Side-chain replacements in a minibinder against a Sphingomonas DUF4174 protein

Target, a DUF4174 domain-containing protein from Sphingomonas: MRGTFTPLRRWLRVIGPLLPLTLAAAVQAQPDSAERRDLDPRLIVIFAPSRSDPNLLRQRALLRQSQRGMAERDVHVIEVVGDTVAGAHDYAAALRQRYAVPRGRFGVVLVGRDGGVKFRSAEAVVPIRIERIIDAMPMRLREMSGR

Starting binder: SIESIVEYYRKRYKRIKKVFKKLRKKSKKSGKAIKEVKSLLRELKDAIKKAESAYGSSSEAELERVSAELSRAFRKLKRAVVKFIP

Co-folded model of the target and the binder:
């Protein structure tokens, strides 16, 4: 019974260099400092069951109109549409498990620089709400003060 | 796409360079450690430029190669910069 997982299977497949933030998120057990966390982006992860999902289409349009505000906050967008992943190299199933958004449902997850989930929604989210959540974070306040 | 990966690492390069500049001002680390970070910054910048030669490719193998090379260069740089954190 125990020996089923004693030898490693190639875990590097799931958390290898293919997903930049997965590297940071997977090792977030280290002591934190503002400078260390500044090295990793914030994430918006969008999950949708299909290309035609109304919430997906709306979320894309909203973010397209807010590209500058997202860029100023060092936000990277990942889309998981069915089995297709854009903006990351992880498999769709791995991302769905990590962020607890099952196949067949729409979801938006905001992930902080520390890899923690800061906000989630079952529907498309107006970017100003995401910006307000980010701007209230201690790291963001520090960034905006020039130090 | 390869273009998306390259743009991602351009943003990471700009960010880590800014962070290093701030850490350097407060650091008591040797000139040797500073030279190492500067060398690794150049290595990442050069890796980004090299990856541009793969623009337009839809090959899964090419995508994995470019991603691995950029990730490795960035990881080395990050490891060196972290030494400057108090």
């Amino acid at each position: 019974m125990r020996g089923t997982f004693t030898p490693l299977r190639r875990w590097l497949r799931v958390i290898g260099p293919l997903l930049p933030l997965t590297l940071a998120a997977a090792v977030q057990a280290q002591p934190d400092s503002a400078e260390r966390r500044d090295l990793d982006p914030r994430l918006i992860v969008i999950f949708a069951p299909s290309r035609s999902d109304p919430n997906l289409l709306r979320q894309r349009a909203l973010l397209r109109q807010s590209q500058r505000g997202m860029a100023e906050r060092d936000v990277h967008v990942i889309e998981v549409v069915g089995d297709t992943v854009a903006g990351a190299h992880d498999y769709a199933a791995a991302l769905r498990q990590r962020y607890a958004v099952p196949r067949g449902r729409f979801g938006v997850v905001l992930v902080g620089r520390d890899g923690g989930v800061k906000f989630r929604s079952a529907e498309a989210v107006v970017p100003i709400r995401i910006e307000r959540i980010i701007d209230a974070m201690p790291m963001r306040l520090r960034e905006m003060s020039g130090r | 796409s390869i273009e998306s990966i390259v743009e991602y690492y351009r943003k990471r390069y700009k960010r880590i360079k800014k962070v290093f500049k701030k850490l350097r001002k407060k650091s008591k680390k040797s000139g040797k450690a500073i030279k190492e970070v500067k060398s690794l910054l150049r290595e990442l910048k050069d890796a980004i430029k090299k990856a541009e030669s793969a623009y337009g490719s839809s090959s899964e193998a090419e995508l994995e190669r470019v991603s691995a090379e950029l990730s490795r260069a960035f990881r080395k740089l990050k490891r060196a910069v972290v030494k400057f954190i108090p």

All structures and outcomes here are computed by structure prediction, and none is measured.

Y8V with V19L versus the starting binder: predicted binding favors the start, which remains the working design. In the binder's first helix, Y8 rests on target P41 and H76, and V19 on target D38 and L39. The mutant has no reliable pose, so its contacts cannot explain the loss.

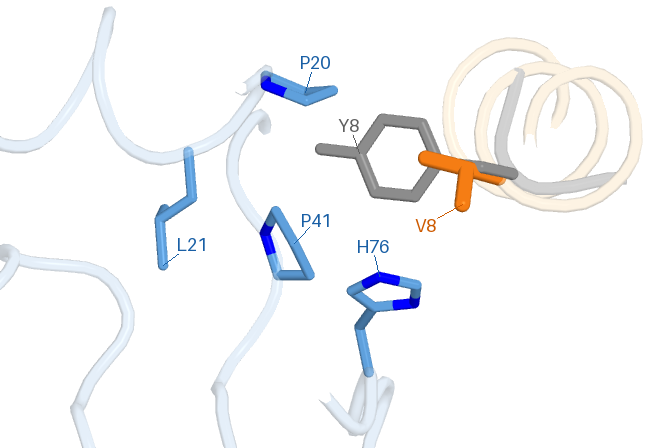
Y8V overlaid on the earlier pose near target P41 and H76, with the old side chain gray, the new one orange and target residues blue. Dashes in these pictures mark polar contacts in a single prediction; some don't hold up in repeat predictions, and the text doesn't count them.

Against the working design, E7I with S71Y likely wins on predicted binding, and both are kept. Neither old side chain holds a steady contact, nor does the new I7. The pose shifts, and Y71 in the third helix takes over packing on target H89 from binder S67. The ring may offer histidine a broader surface than serine does.

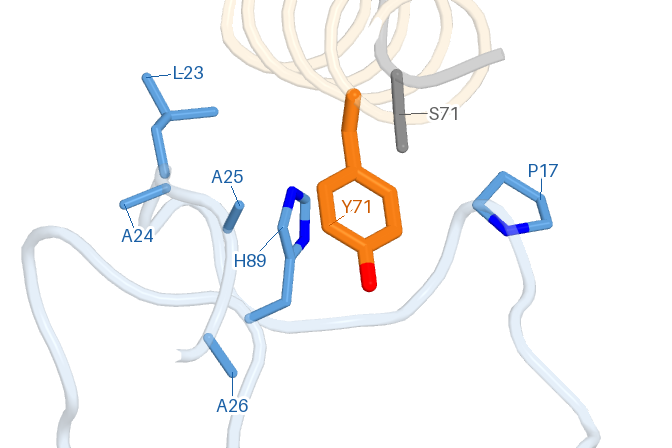
S71Y with target L23 and H89 among the surrounding residues.

For K11Y with E64W, predicted binding decreases. Binder K11 only grazes target A71 and D74, whereas Y11 lies against target R68, A71 and E72 in a shifted pose. Position 64 makes no steady contact either way. Added packing alone does not ensure a gain.

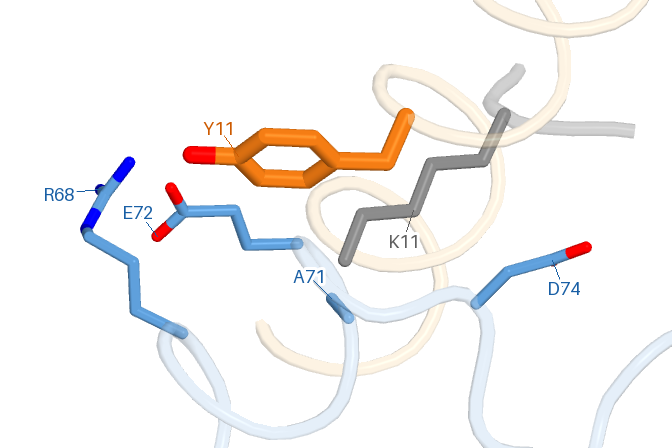
K11Y beside target R68, A71, E72 and D74.

The mutant V19M with E64M is predicted to reduce affinity. Binder V19 packs on target E35, D38 and L39; M19 loses E35 in a different pose, and M64 finds no partner. Both mutants that lengthen residue 19 fare worse, suggesting that compact valine fits best, though neither changes it alone.

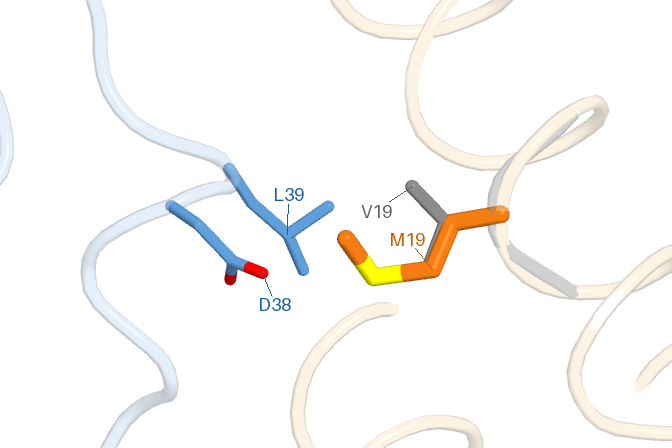
V19M near target D38 and L39, with the old binder overlaid on the new pose.

With R15E and F74W included, the binder is expected to underperform the working design. Binder R15 hydrogen-bonds to the backbone of target D38 and forms salt bridges with target D38, D74 and E143. E15 keeps none of these in the new pose, plausibly because the acidic patch repels it. Binder residue 74 stays marginal, brushing target D40 instead of L39.

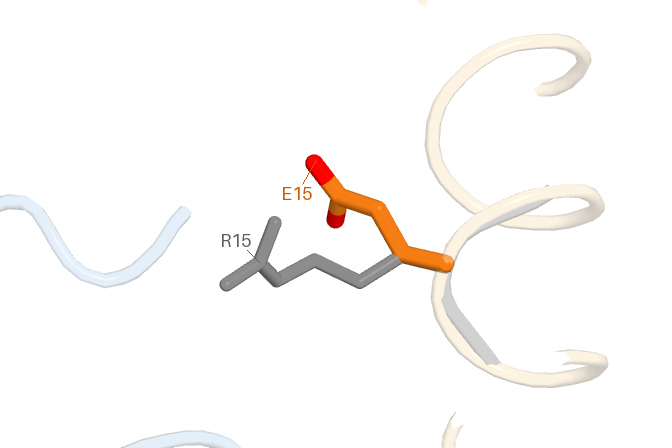
R15E with the old binder overlaid on the new pose and no target residue near enough to draw.

S1D with K11N versus the working design: a large predicted advantage to the mutant, which takes its place. Binder S1 has no steady partner, while D1 makes a backbone hydrogen bond to target Q67. N11 remains peripheral. As the pose shifts, binder S4 engages target Q67 and R68, and I7 packs on R68. Binder Y8 leaves target H76, and R15 loses its bridges to target D38 and D74. Seating the start of the first helix against the target's helix may outweigh those losses.

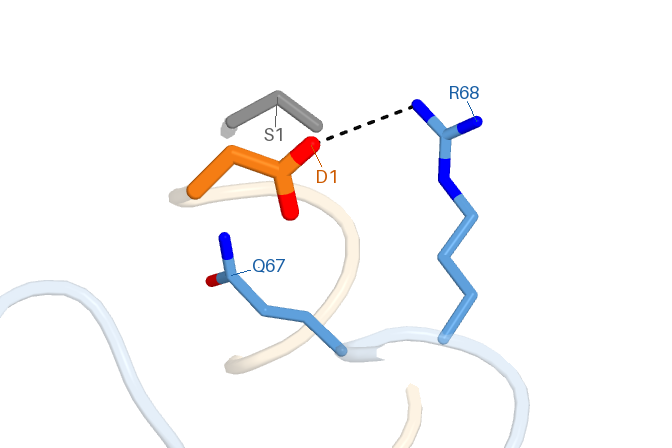
S1D beside target Q67 and R68.

Against the working design, E3D with E60D likely ties on predicted binding, so neither is kept. Binder E3 packs and pairs with target R68, a contact the shorter D3 loses. In the third helix, D60 gains a salt bridge to target R2 where E60 had no steady contact. The two effects may cancel, or both may be small.

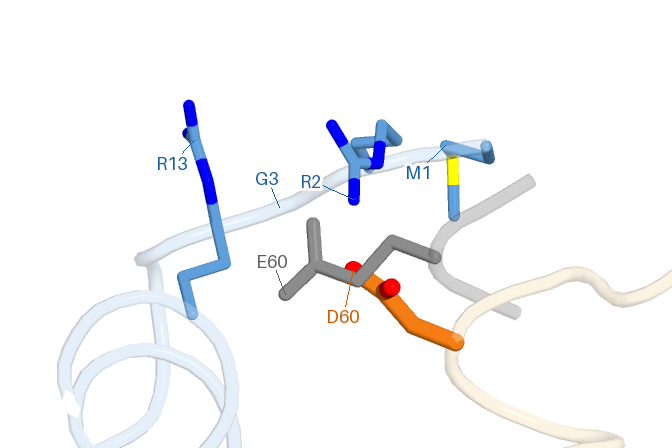
E60D near target R2 and R13.

For S4A with Y8L, predicted binding increases, and this becomes the working design. Binder A4 trades serine's hydrogen bond to the backbone of target R68 for packing on that residue, while keeping Q67. L8 covers target A71 and D74 as tyrosine did. Binder R12 loses its backbone hydrogen bond to target L39 and its packing on P41 and D74, while binder K78 gains packing and a backbone hydrogen bond at L39. The smaller, nonpolar pair may let the helices settle together better.

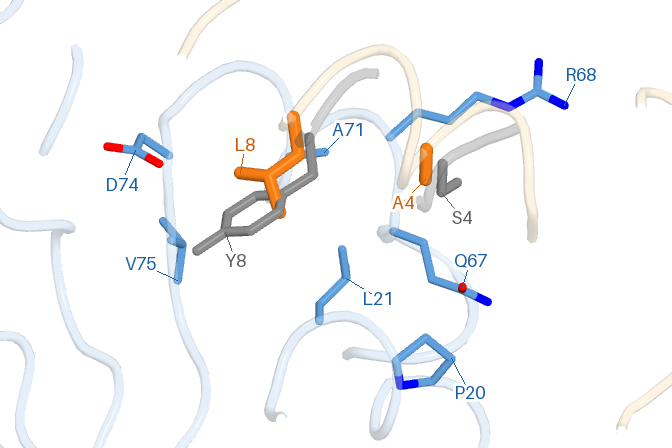
Y8L and S4A with target Q67, R68, A71 and D74.

The mutant K78R with I85K is predicted to reduce affinity. The pose shifts, and binder R78 keeps the salt bridge to target D40 and the packing on L39, but loses the backbone hydrogen bond. In the terminal loop, I85 packs on target E35 and R36, whereas K85 hardly reaches R36, perhaps because their positive charges repel.

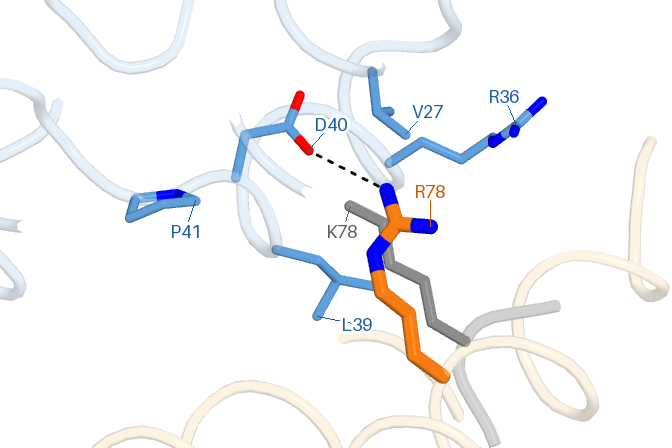
K78R beside target R36, L39 and D40.

With I7V and R12H included, predicted binding falls far below the working design. Binder V7 keeps target A71 and E72 but no longer reaches R68. H12, shorter and mostly uncharged, loses arginine's salt bridge to target D74. Binder K78 also loses its hydrogen bond to target L39, and a new one from binder N11 to the backbone of target E72 does not appear to compensate.

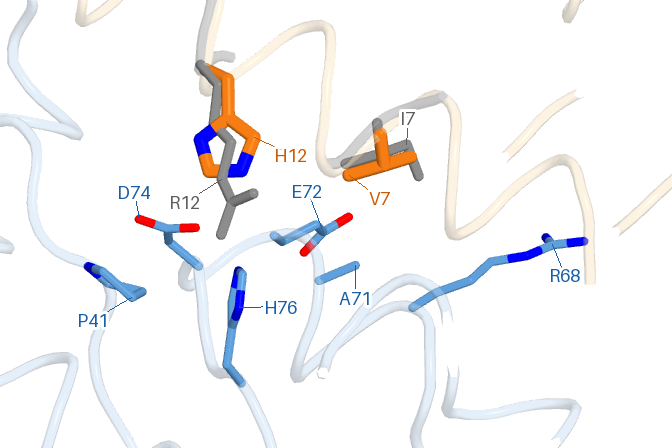
I7V and R12H with target R68, A71, E72 and D74.

V6L with V82K versus the working design: a predicted tie, and neither is kept. Binder position 6 has no steady contact in either form. V82 packs on target R36; K82 sits near that like charge, but packs on target L39 and pairs with D40. Binder K78 loses its bonds to those two residues, so one lysine seems to stand in for the other.

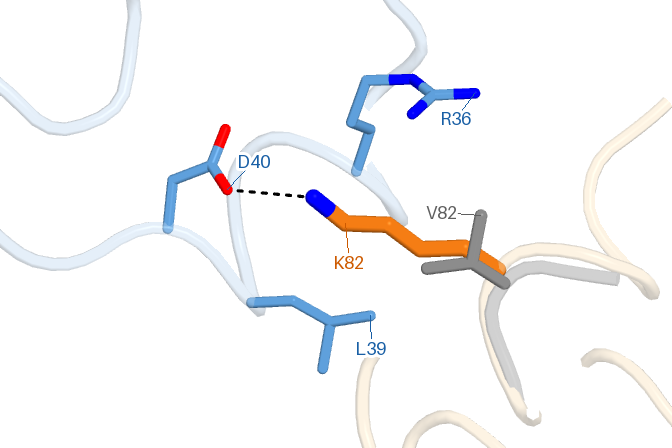
V82K beside target R36, L39 and D40.

Against the working design, K18R with R72K likely ties on predicted binding and is set aside. Binder K18 only skims target G146, and R18 has no steady contact. Neither does binder position 72, before or after. Both replacements preserve charge outside the main interface.

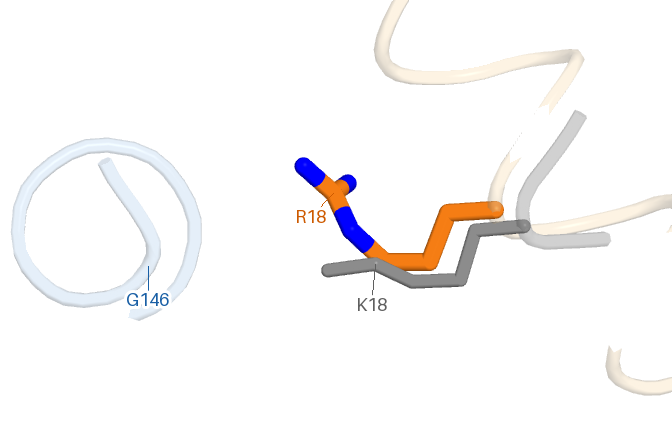
K18R near target G146.

For D1N with E64M, predicted binding is about unchanged, and the working design stays. Binder D1 by now also forms a salt bridge with target R68. N1 loses it but keeps the backbone hydrogen bond to target Q67, suggesting that the charge is dispensable. The pose shifts, binder A4 leaves target R68, and M64 again has no steady partner.

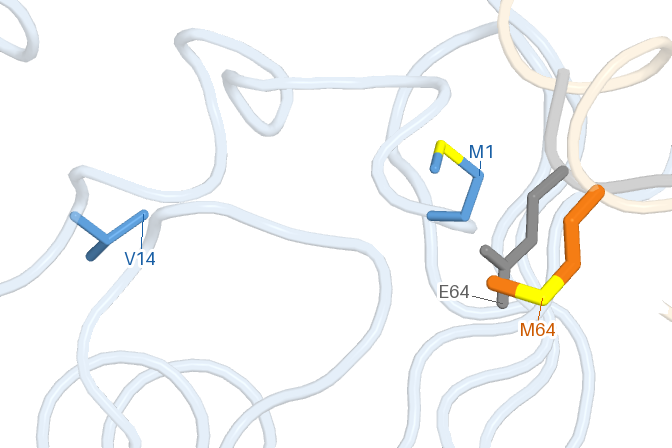
E64M near target M1 and V14.

The mutant E64Q with S67A is predicted to be neutral for affinity and is not carried forward. Both binder positions, in the third helix, lack steady contacts before and after. Binder R15 adds packing on target D74 without evident benefit.

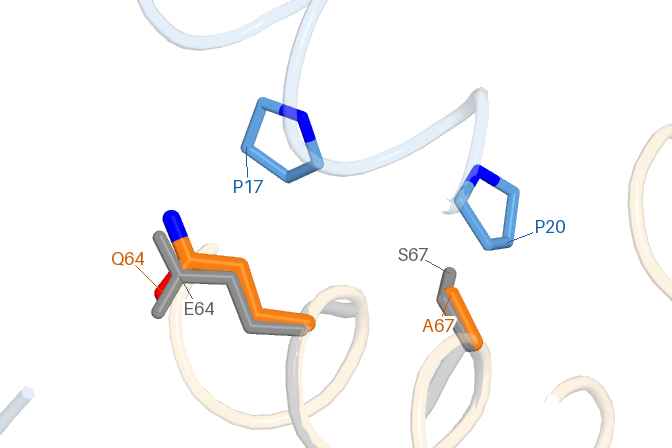
E64Q and S67A near target P17 and P20, with the old binder overlaid on the new pose.

With A4S and I85L included, the binder is expected to underperform the working design. Binder S4 again hydrogen-bonds to the backbone of target R68 in place of packing on it, and binder D1 and E3 lose their salt bridges to that arginine. L85 retains target R36 but loses E35. Either replacement could be responsible.

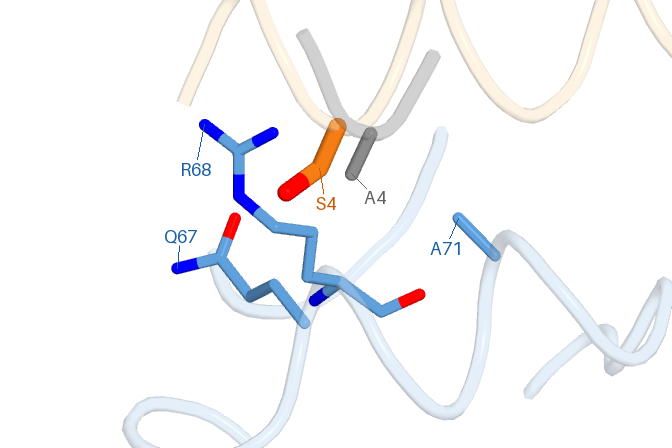
A4S beside target Q67, R68 and A71.

A4G with L8Y versus the working design: a large predicted advantage to the working design. Binder G4 loses alanine's packing on target Q67 and R68, and glycine may also loosen the helix. Y8 still covers target A71 and D74, but the pose shifts. Binder R12 returns to target L39 and P41, and N11 bonds to the backbone of target A71. Meanwhile, the binder loses the D1 bridge to target R68, I7 packing on target E72 and the K78 hydrogen bond to target L39.

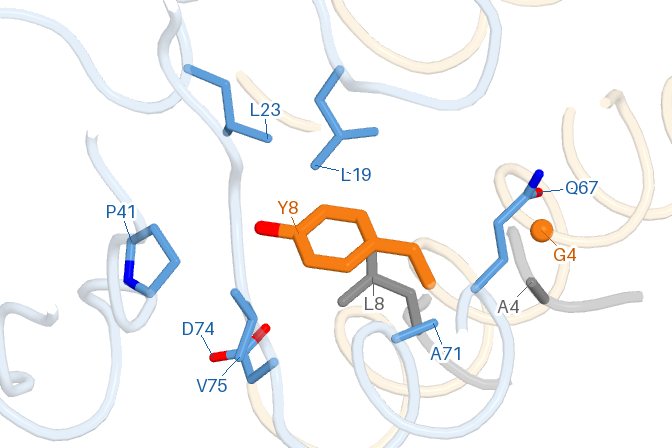
L8Y and A4G with target Q67, A71 and D74.

The best design carries S1D, S4A, E7I, Y8L, K11N and S71Y. It has a confidently modelled interface and is predicted to bind far better than the start.

Final binder: DIEAIVILYRNRYKRIKKVFKKLRKKSKKSGKAIKEVKSLLRELKDAIKKAESAYGSSSEAELERVSAELYRAFRKLKRAVVKFIP

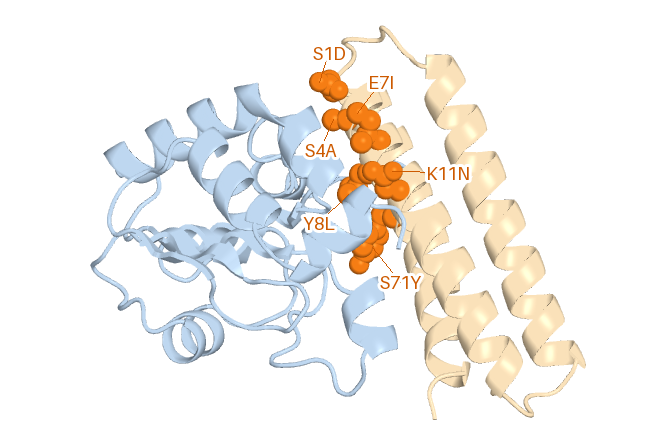
The final complex, with the target pale blue, the binder pale orange and side chains that differ from the start as orange spheres.

The predictions favor nonpolar packing along target Q67 to D74, with alanine at binder position 4, isoleucine at 7 and leucine at 8. Aspartate or asparagine serves at position 1, where the backbone bonds to target Q67. They also favor binder arginines at 12 and 15, facing the acidic target D74 and D38.

At target E35 to D40, the favored binder residues are V19 and I85 for packing, supported by I16, L23 and V82, and a lysine that reaches target L39 and D40, as K78 does.

The predictions disfavor glycine or serine at binder position 4, tyrosine at 8 or 11, shorter side chains at 7 and 12, an acid at 15, longer side chains at 19, and lysine or leucine at 85. Every mutant changes two positions, so these preferences remain inferences from pairs.